# Mutations in an antibody Fv against a DUF3225 protein

The target is a DUF3225 domain-containing protein from Paracoccaceae, and the sequence used may cover only one domain of it.

Target sequence: MDGFDADAVAAEIGAAFEAYERALGANDIEALAGFFWDDPRSTRLGPEGGFYGHAQITAFRRARDVSDTARELFETRIVALTPDLGTATTEYRRLASGRRGAQSQVWMRRPEGWRIVSAHVSLQP

Starting Fv sequence: VH: EVKLDETGGGLVQPGRPMKLSCVASGFDFDFLNLNWVRQSPEKGLEWVAQIKTEFESSETYYSDSVKGRFTISRDDSKSSVYLQMNNLRAEDMGIYYCTSSYGNGTYWGQGTLVTVSA VL: DVVMTQTPLSLPVSLGDQASISCRSSQSLQVYPGIYALHWYLQKPGQSPKLLIYKGSNRLSGVPDRFSGSGSGTDFTLKISRVEAEDLGVYFCSQDYKFPYTFGGGTKLEIK

Predicted starting complex, target first:
Amino acid sequence: MDGFDADAVAAEIGAAFEAYERALGANDIEALAGFFWDDPRSTRLGPEGGFYGHAQITAFRRARDVSDTARELFETRIVALTPDLGTATTEYRRLASGRRGAQSQVWMRRPEGWRIVSAHVSLQP
Amino acid sequence: EVKLDETGGGLVQPGRPMKLSCVASGFDFDFLNLNWVRQSPEKGLEWVAQIKTEFESSETYYSDSVKGRFTISRDDSKSSVYLQMNNLRAEDMGIYYCTSSYGNGTYWGQGTLVTVSA
Amino acid sequence: DVVMTQTPLSLPVSLGDQASISCRSSQSLQVYPGIYALHWYLQKPGQSPKLLIYKGSNRLSGVPDRFSGSGSGTDFTLKISRVEAEDLGVYFCSQDYKFPYTFGGGTKLEIK
């Protein structure tokens, strides 16, 4: 946190996070896959298991049933750790079923824009 | 090619049970929520039940009109979803469709006819 | 429950006409600004319903561009700019905003 404008970086990550959430609500598969870092080291873990690398994450987005993925967010927190790295965390409630969960994302500034390098999603019983 | 194929419909007397089956092919079945939707001339299209993936503990949801009488279940090893219908009533008559979402599509089987008559 | 009200119940047209079908929900279906849990289906005689428009205004791949969905909140419209014979059948709107999922009563598009 060495003398950078953390509020400005958090605002950038926040904008990327909101664009991701909009793509999720629309089930825009190309946009959703594009928010993830295009690298074999990318990860998305969740109730469905682990997806390792951009190819597996993309295949998951194409296969996913989204009939109960629309959600209300709360307790959203964006933390800038360096000029190029931060976290976005939120709790959520699915609109149709009412089921609650949480999400953590690690965002990194890349030449192509902000990208999710690692994500973990939980869903309560 | 994705496909849903319902079977098990037919004629049943009021108060009796019937079990419907639906086999899915061309899907990544483990990632699907499965639904039953029925259609009748009197009531149009009515959602009946949903079962979630095993990753979500196969949680089930029912319309109020069928709660306590119908049970939805799944067998992922057979890519199949079932609807056990107990104490059938005249108002349960109709075509029963198995449905699921895959990508941005929502897919329906051809339907199986349930006739409830004395 | 979310009540879905479709009008008209029957819509007689000549081929080449524009057609417009209305669907009203008893509560807002907004998931995000500009994104609605409202979908449009066509059921042709002897067939199961087929999805045309998802999330308010998005055409499913392979659906002709003469179909368009619009609206917001509680009021939604499906338009067909130039009706063709293959477009005849019964149109349904649906919501998956919350359980139980509900459908409109249908609009039969038929030749005058």
């Amino acid at each position: 946190m060495d003398g950078f404008d953390a509020d400005a970086v958090a605002a950038e990550i926040g904008a990327a996070f909101e664009a991701y959430e909009r793509a999720l609500g629309a089930n825009d598969i190309e946009a959703l896959a594009g928010f993830f870092w295009d690298d074999p080291r990318s990860t998305r873990l969740g109730p469905e298991g682990g997806f390792y690398g951009h190819a597996q994450i993309t295949a998951f987005r194409r296969a996913r049933d989204v009939s109960d993925t629309a959600r209300e967010l709360f307790e959203t927190r964006i933390v800038a750790l360096t000029p190029d790295l931060g976290t976005a965390t939120t709790e959520y409630r699915r609109l149709a079923s009412g089921r609650r969960g949480a999400q953590s994302q690690v965002w990194m500034r890349r030449p192509e824009g902000w990208r999710i390098v690692s994500a973990h999603v939980s869903l309560q019983p | 090619e994705v496909k849903l194929d319902e079977t098990g419909g037919g004629l049943v007397q009021p108060g009796r049970p019937m079990k419907l089956s639906c086999v899915a092919s061309g899907f990544d079945f483990d990632f699907l929520n499965l639904n039953w939707v029925r259609q009748s001339p009197e009531k149009g299209l009515e959602w009946v039940a949903q079962i979630k993936t095993e990753f979500e503990s196969s949680e089930t949801y029912y319309s109020d009109s069928v709660k306590g009488r119908f049970t939805i279940s799944r067998d992922d090893s057979k890519s199949s979803v079932y609807l056990q219908m107990n104490n059938l009533r005249a108002e349960d008559m109709g075509i029963y469709y198995c449905t699921s979402s895959y990508g941005n599509g929502t897919y329906w089987g051809q339907g199986t006819l349930v006739t409830v008559s004395a | 429950d979310v009540v879905m009200t479709q009008t008209p119940l029957s819509l007689p047209v000549s081929l080449g006409d524009q057609a417009s079908i209305s669907c009203r929900s008893s509560q807002s279906l907004q998931v995000y600004p500009g994104i609605y849990a409202l979908h449009w289906y066509l059921q042709k005689p002897g067939q199961s319903p087929k999805l045309l428009i998802y999330k308010g205004s998005n055409r499913l791949s392979g659906v002709p561009d003469r179909f368009s969905g619009s609206g917001s909140g509680t009021d939604f419209t499906l338009k067909i700019s130039r009706v063709e014979a293959e477009d005849l059948g019964v149109y349904f709107c649906s919501q998956d905003y919350k359980f139980p999922y509900t459908f409109g009563g249908g609009t039969k598009l038929e030749i005058k």

The site spans a helical patch around target E21 to A26, a helix and loop from F60 to A70, the loop at P47 and E48, and the segment from R94 to R99. Antibody residues are marked heavy or light, and numbering is sequential along each chain shown. All structures and binding effects described here are computed, not measured.

## Heavy L32Y and light K98L

The predicted affinity conferred by heavy L32Y in CDR-H1 and light K98L in CDR-L3 trails far behind that of the parent sequence, meaning the best design so far. The original leucine only grazes target A63 and D65, and the lysine target L95 and A96. The mutant cannot be placed reliably on the target, so contacts cannot assign the blame. Neither mutation is kept.

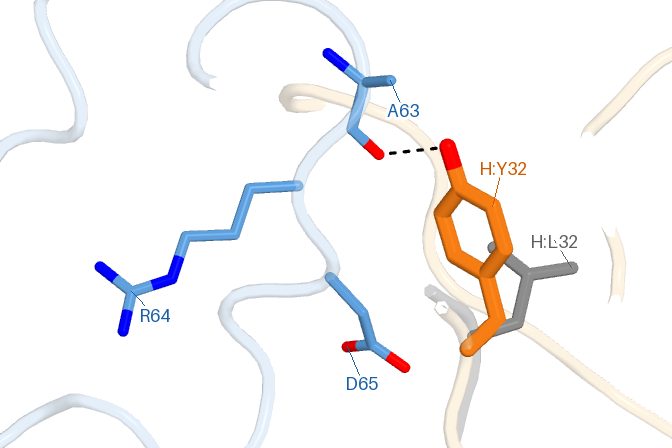
Heavy L32Y beside target A63, R64 and D65, with the old side chain gray, the new one orange and target residues blue. The close-ups each come from a single predicted structure, whose polar contacts are dashed; some don't hold up in repeat predictions, and the text doesn't count them.

## Heavy D28V

The heavy D28V mutant is expected to keep roughly the affinity of the parent sequence. This CDR-H1 position rests against target A63 as either aspartate or valine, and nearby heavy F31 adds contact with target F60. The negative charge seems to matter little here. The parent sequence is unchanged.

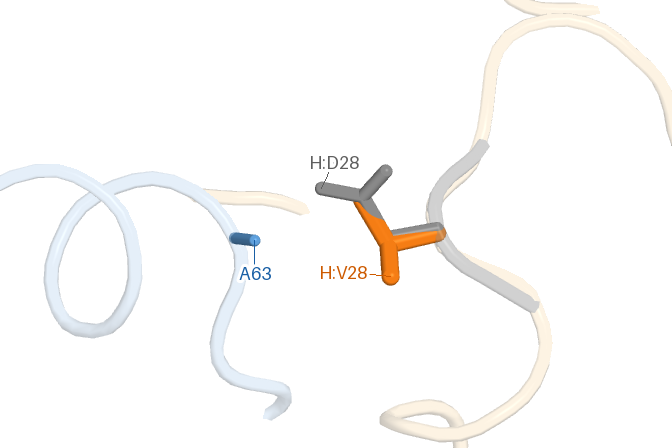
Heavy D28V next to target A63.

## Heavy E56P

Should the binder carry heavy E56P, its affinity is predicted to fall sharply. This CDR-H2 glutamate lies near the like-charged target E48, but forms salt bridges with target R94 and R99, touches L123 and hydrogen-bonds to R99 through its own backbone. Proline removes the charge and constrains the backbone, either of which could explain the loss, though the mutant yields no trustworthy complex to inspect. Glutamate stays.

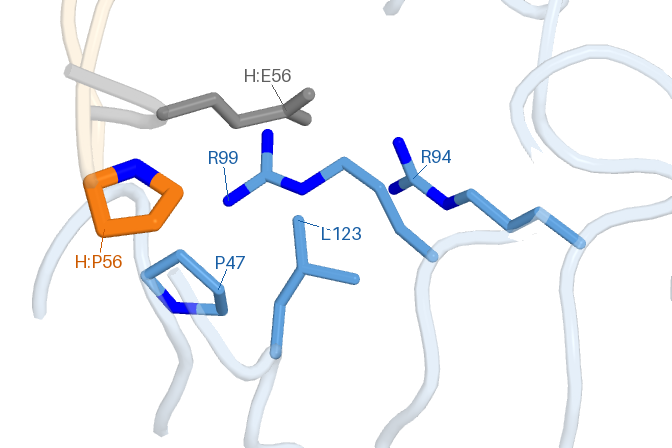
Heavy E56P overlaid on the parent's pose, with target P47, R94, R99 and L123.

## Heavy E56D and light I35T

The computed affinity with heavy E56D and light I35T is far below that of the parent sequence. Aspartate shortens the side chain that reaches target R94 and R99. Threonine puts a smaller, polar group where the CDR-L1 isoleucine lies against target R22, G25 and A26. Either could be costly, but the mutant's binding geometry is uncertain and the pair does not separate them. Both are dropped.

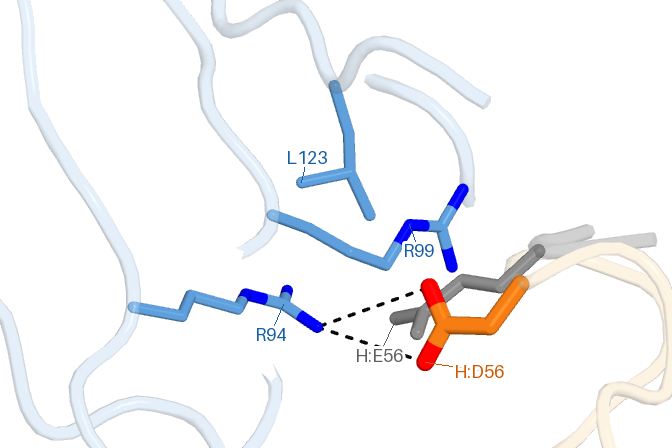
Heavy E56D with target R94, R99 and L123.

## Light Y97R

The light Y97R mutant is predicted to gain affinity. Like the tyrosine, this CDR-L3 arginine lies against target L95 and shares a main-chain hydrogen bond with A96. Elsewhere, heavy F31 picks up target F60, while heavy G103 loses its backbone bond to target R62. Arginine's long aliphatic stem can apparently replace the ring, but the contacts do not clearly explain the gain. Light Y97R enters the parent sequence.

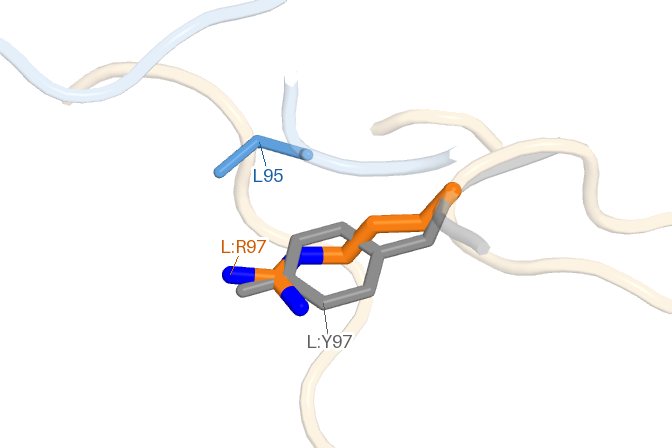
Light Y97R beside target L95.

## Heavy E56D

With heavy E56D alone, the binder's affinity is expected to drop steeply. Aspartate still pairs with target R94 and R99, but loses the packing on L123 and the backbone hydrogen bond to R99. Heavy F31 also lets go of target F60, A63 and D65, although heavy G103 regains its bond to target R62. Charge alone therefore seems insufficient: glutamate's extra methylene probably lets it reach the arginines while neighbouring loops stay seated. The mutation is discarded.

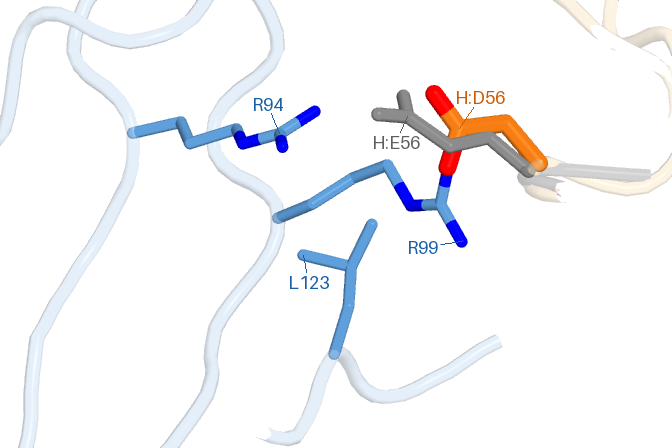
Heavy E56D among target R94, R99 and L123.

## Heavy Q50Y and light I35V

The modelled affinity conferred by heavy Q50Y and light I35V trails that of the parent sequence. In CDR-H2, tyrosine turns a glancing contact with target S67 into packing and a hydrogen bond. The smaller valine, however, keeps target A26 while losing R22 and G25. Heavy K52 also comes near the like-charged target R99, and heavy D28 leaves target A63. Reduced coverage of the helix may outweigh the new bond, and neither mutation is retained.

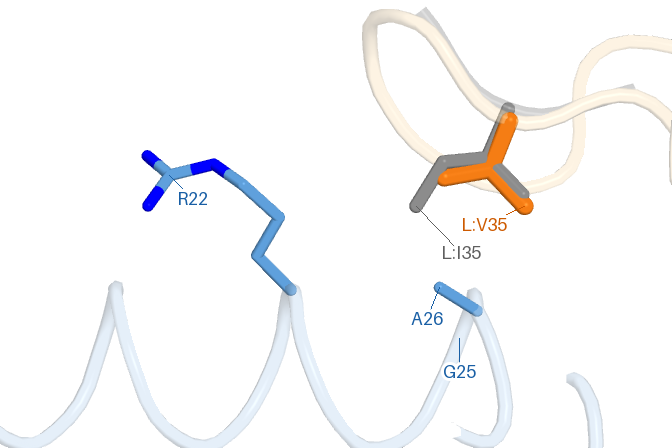
Light I35V with target R22, G25 and A26.

## Heavy F55N

The heavy F55N mutant is predicted to lose affinity. In CDR-H2, asparagine still touches target P47 and E48 and adds a hydrogen bond to the E48 backbone. Around it, heavy F31 loses target E48, heavy N33 loses its bond to target S67, and heavy E56 gives up its backbone bond to target R99 while nearing the negative E48. The phenyl ring probably seats this region better than a small amide does, and it stays.

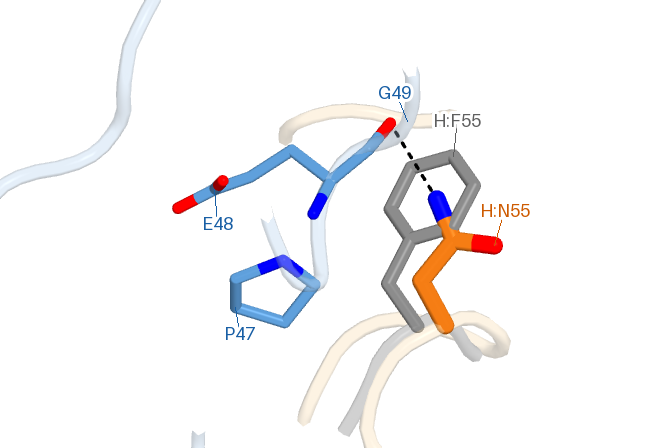
Heavy F55N beside target P47, E48 and G49.

## Heavy D28I

Should the binder carry heavy D28I, its computed affinity holds about steady. Isoleucine meets target A63 as aspartate does, with no other contact changing. As with valine, a hydrophobic side chain seems to find little extra to grip. The parent sequence keeps aspartate.

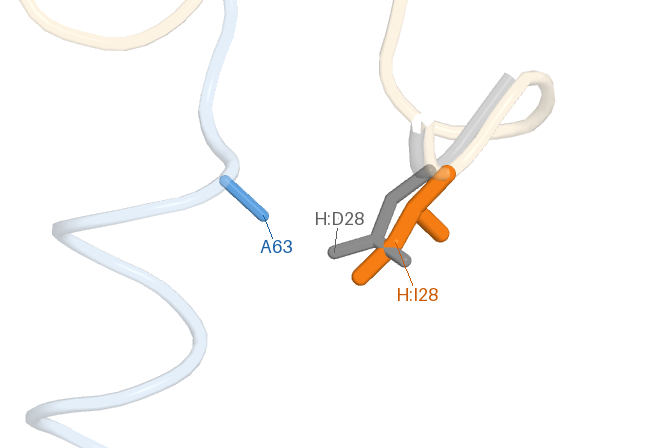
Heavy D28I next to target A63.

## Heavy N33Q and light F99W

The affinity predicted for heavy N33Q with light F99W falls far short of the parent's. The longer amide in CDR-H1 still contacts target D65, now bonding through its side chain, but loses the backbone bond to D65 and the bond to S67. Tryptophan in CDR-L3 keeps target A96 and S97, adding contact with D68 and a main-chain bond to A96. Other contacts appear at target R62 and S67, yet heavy F31 loses its backbone bond to D65, and heavy D28 and heavy K52 lose packing. The larger side chains may unseat CDR-H1, though neither can be blamed alone. Both are left out.

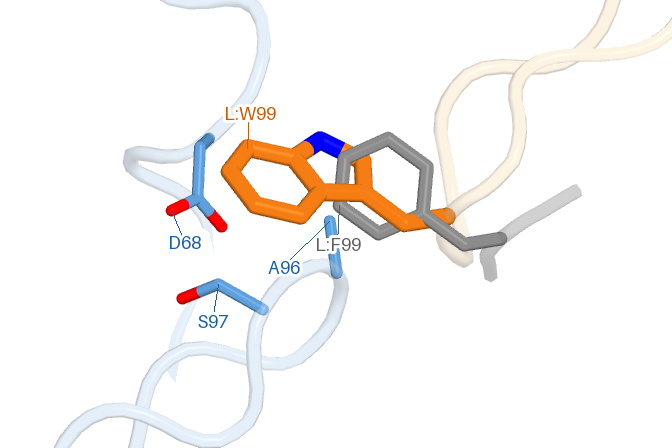
Light F99W with target D68, A96 and S97.

## Heavy F55L and light Y32V

The mutant with heavy F55L and light Y32V is expected to lose a great deal of affinity. Leucine retains target E48 but not P47. The CDR-L1 tyrosine lies along target E21 and R22 and hydrogen-bonds to the E18 backbone, whereas valine hardly reaches that helix. As with heavy F55N, heavy F31 loses target E48 and heavy E56 loses its backbone bond to target R99. Removing both rings plausibly loosens separate parts of the interface. Neither mutation is carried forward.

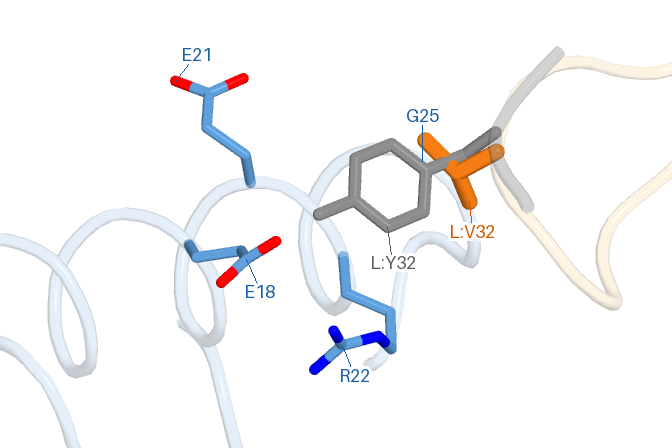
Light Y32V beside target E18, E21, R22 and G25.

## Heavy N33H and light Y32H

If the binder carries heavy N33H and light Y32H, its predicted affinity rises. Heavy H33 preserves the asparagine's contacts with target D65 and S67 and adds a hydrogen bond to the S67 backbone. Light H32 gives up the bond to target E18 but still covers E21 and R22. Heavy E56 loses its salt bridge to target R99. A flat, polar ring may suit both sites by combining packing with hydrogen-bonding capacity, though the credit cannot be divided. Both mutations join the parent sequence.

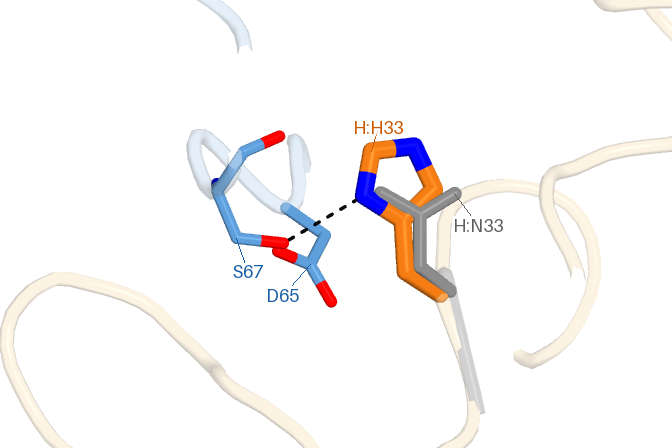
Heavy N33H with target D65 and S67.

## Heavy K52S and heavy Y102Q

The modelled affinity conferred by heavy K52S and heavy Y102Q exceeds that of the parent sequence. The CDR-H2 lysine forms a salt bridge with target D68 but sits near the positive R94, whereas serine does neither and only brushes R99. In CDR-H3, glutamine settles against target A63, which the tyrosine merely skims. Heavy E59 loses a salt bridge to target R99, and heavy E56 nears target E48. Relief of repulsion at R94, a closer fit at A63, or both may outweigh these costs. Both mutations are kept.

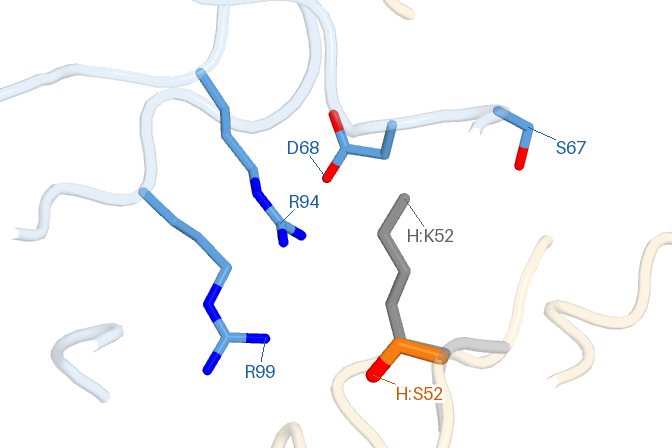
Heavy K52S among target S67, D68, R94 and R99.

## Heavy G103Q and light P33M

The mutant with heavy G103Q and light P33M is predicted to keep about the parent's affinity. Glutamine in CDR-H3 trades glycine's backbone bonds with target N27, R62 and R64 for packing against I29 and R62, while heavy Q102 gains a bond to the target A63 backbone. Methionine in CDR-L1 maintains proline's backbone bond to target R22. Gains and losses may cancel, and the parent sequence stands.

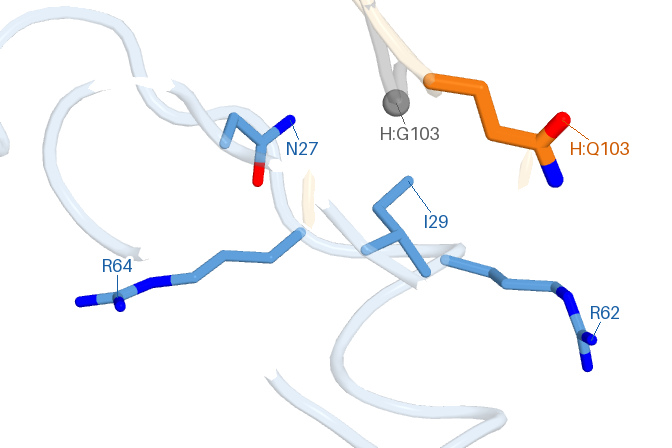
Heavy G103Q with target N27, I29, R62 and R64.

## The design with light Y97R, light Y32H, heavy N33H, heavy K52S and heavy Y102Q

The best design carries these five mutations. It is predicted to bind far better than the starting Fv, and its interface is modelled with confidence.

Final sequence: VH: EVKLDETGGGLVQPGRPMKLSCVASGFDFDFLHLNWVRQSPEKGLEWVAQISTEFESSETYYSDSVKGRFTISRDDSKSSVYLQMNNLRAEDMGIYYCTSSQGNGTYWGQGTLVTVSA VL: DVVMTQTPLSLPVSLGDQASISCRSSQSLQVHPGIYALHWYLQKPGQSPKLLIYKGSNRLSGVPDRFSGSGSGTDFTLKISRVEAEDLGVYFCSQDRKFPYTFGGGTKLEIK

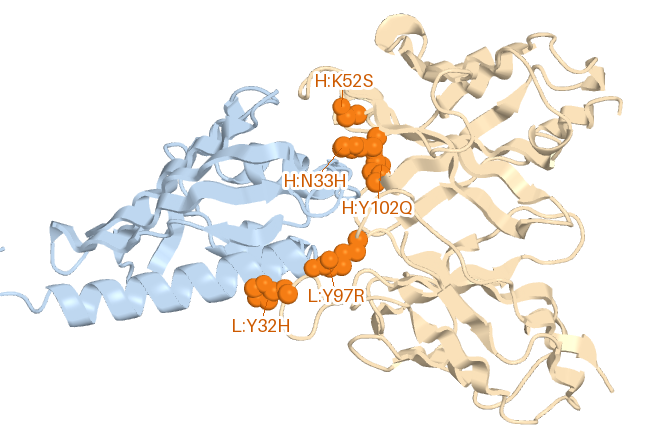
The whole final complex, with the target pale blue, the binder pale orange and side chains that differ from the start as orange spheres.

## What this target wants from a binder

The predictions favor glutamate at heavy 56, with the charge to pair with target R94 and the length to reach L123, and phenylalanine at heavy 55 against target P47 and E48. Heavy F31 and heavy H33 hold target D65 through backbone bonds, while heavy N104 engages target N27. Along the target helix, the favored designs have a ring at light 32 and isoleucine at light 35. Light R97 and light F99 cover target L95 to S97.

Histidines at heavy 33 and light 32 are favored as a pair, as are serine at heavy 52 and glutamine at heavy 102. Heavy 28 accepts acidic or branched hydrophobic side chains, and heavy G103Q with light P33M is tolerated.

The predictions argue against shortening heavy E56, replacing it with proline, or exchanging the heavy F55 ring for a small amide. Small aliphatic or hydroxyl substitutions along the helix (light Y32V, light I35V and light I35T) and the enlargements heavy L32Y, heavy N33Q, heavy Q50Y and light F99W also look risky, although each appears only in a double mutant. An added hydrogen bond does not raise predicted affinity here when it comes with disturbed packing and backbone contacts nearby.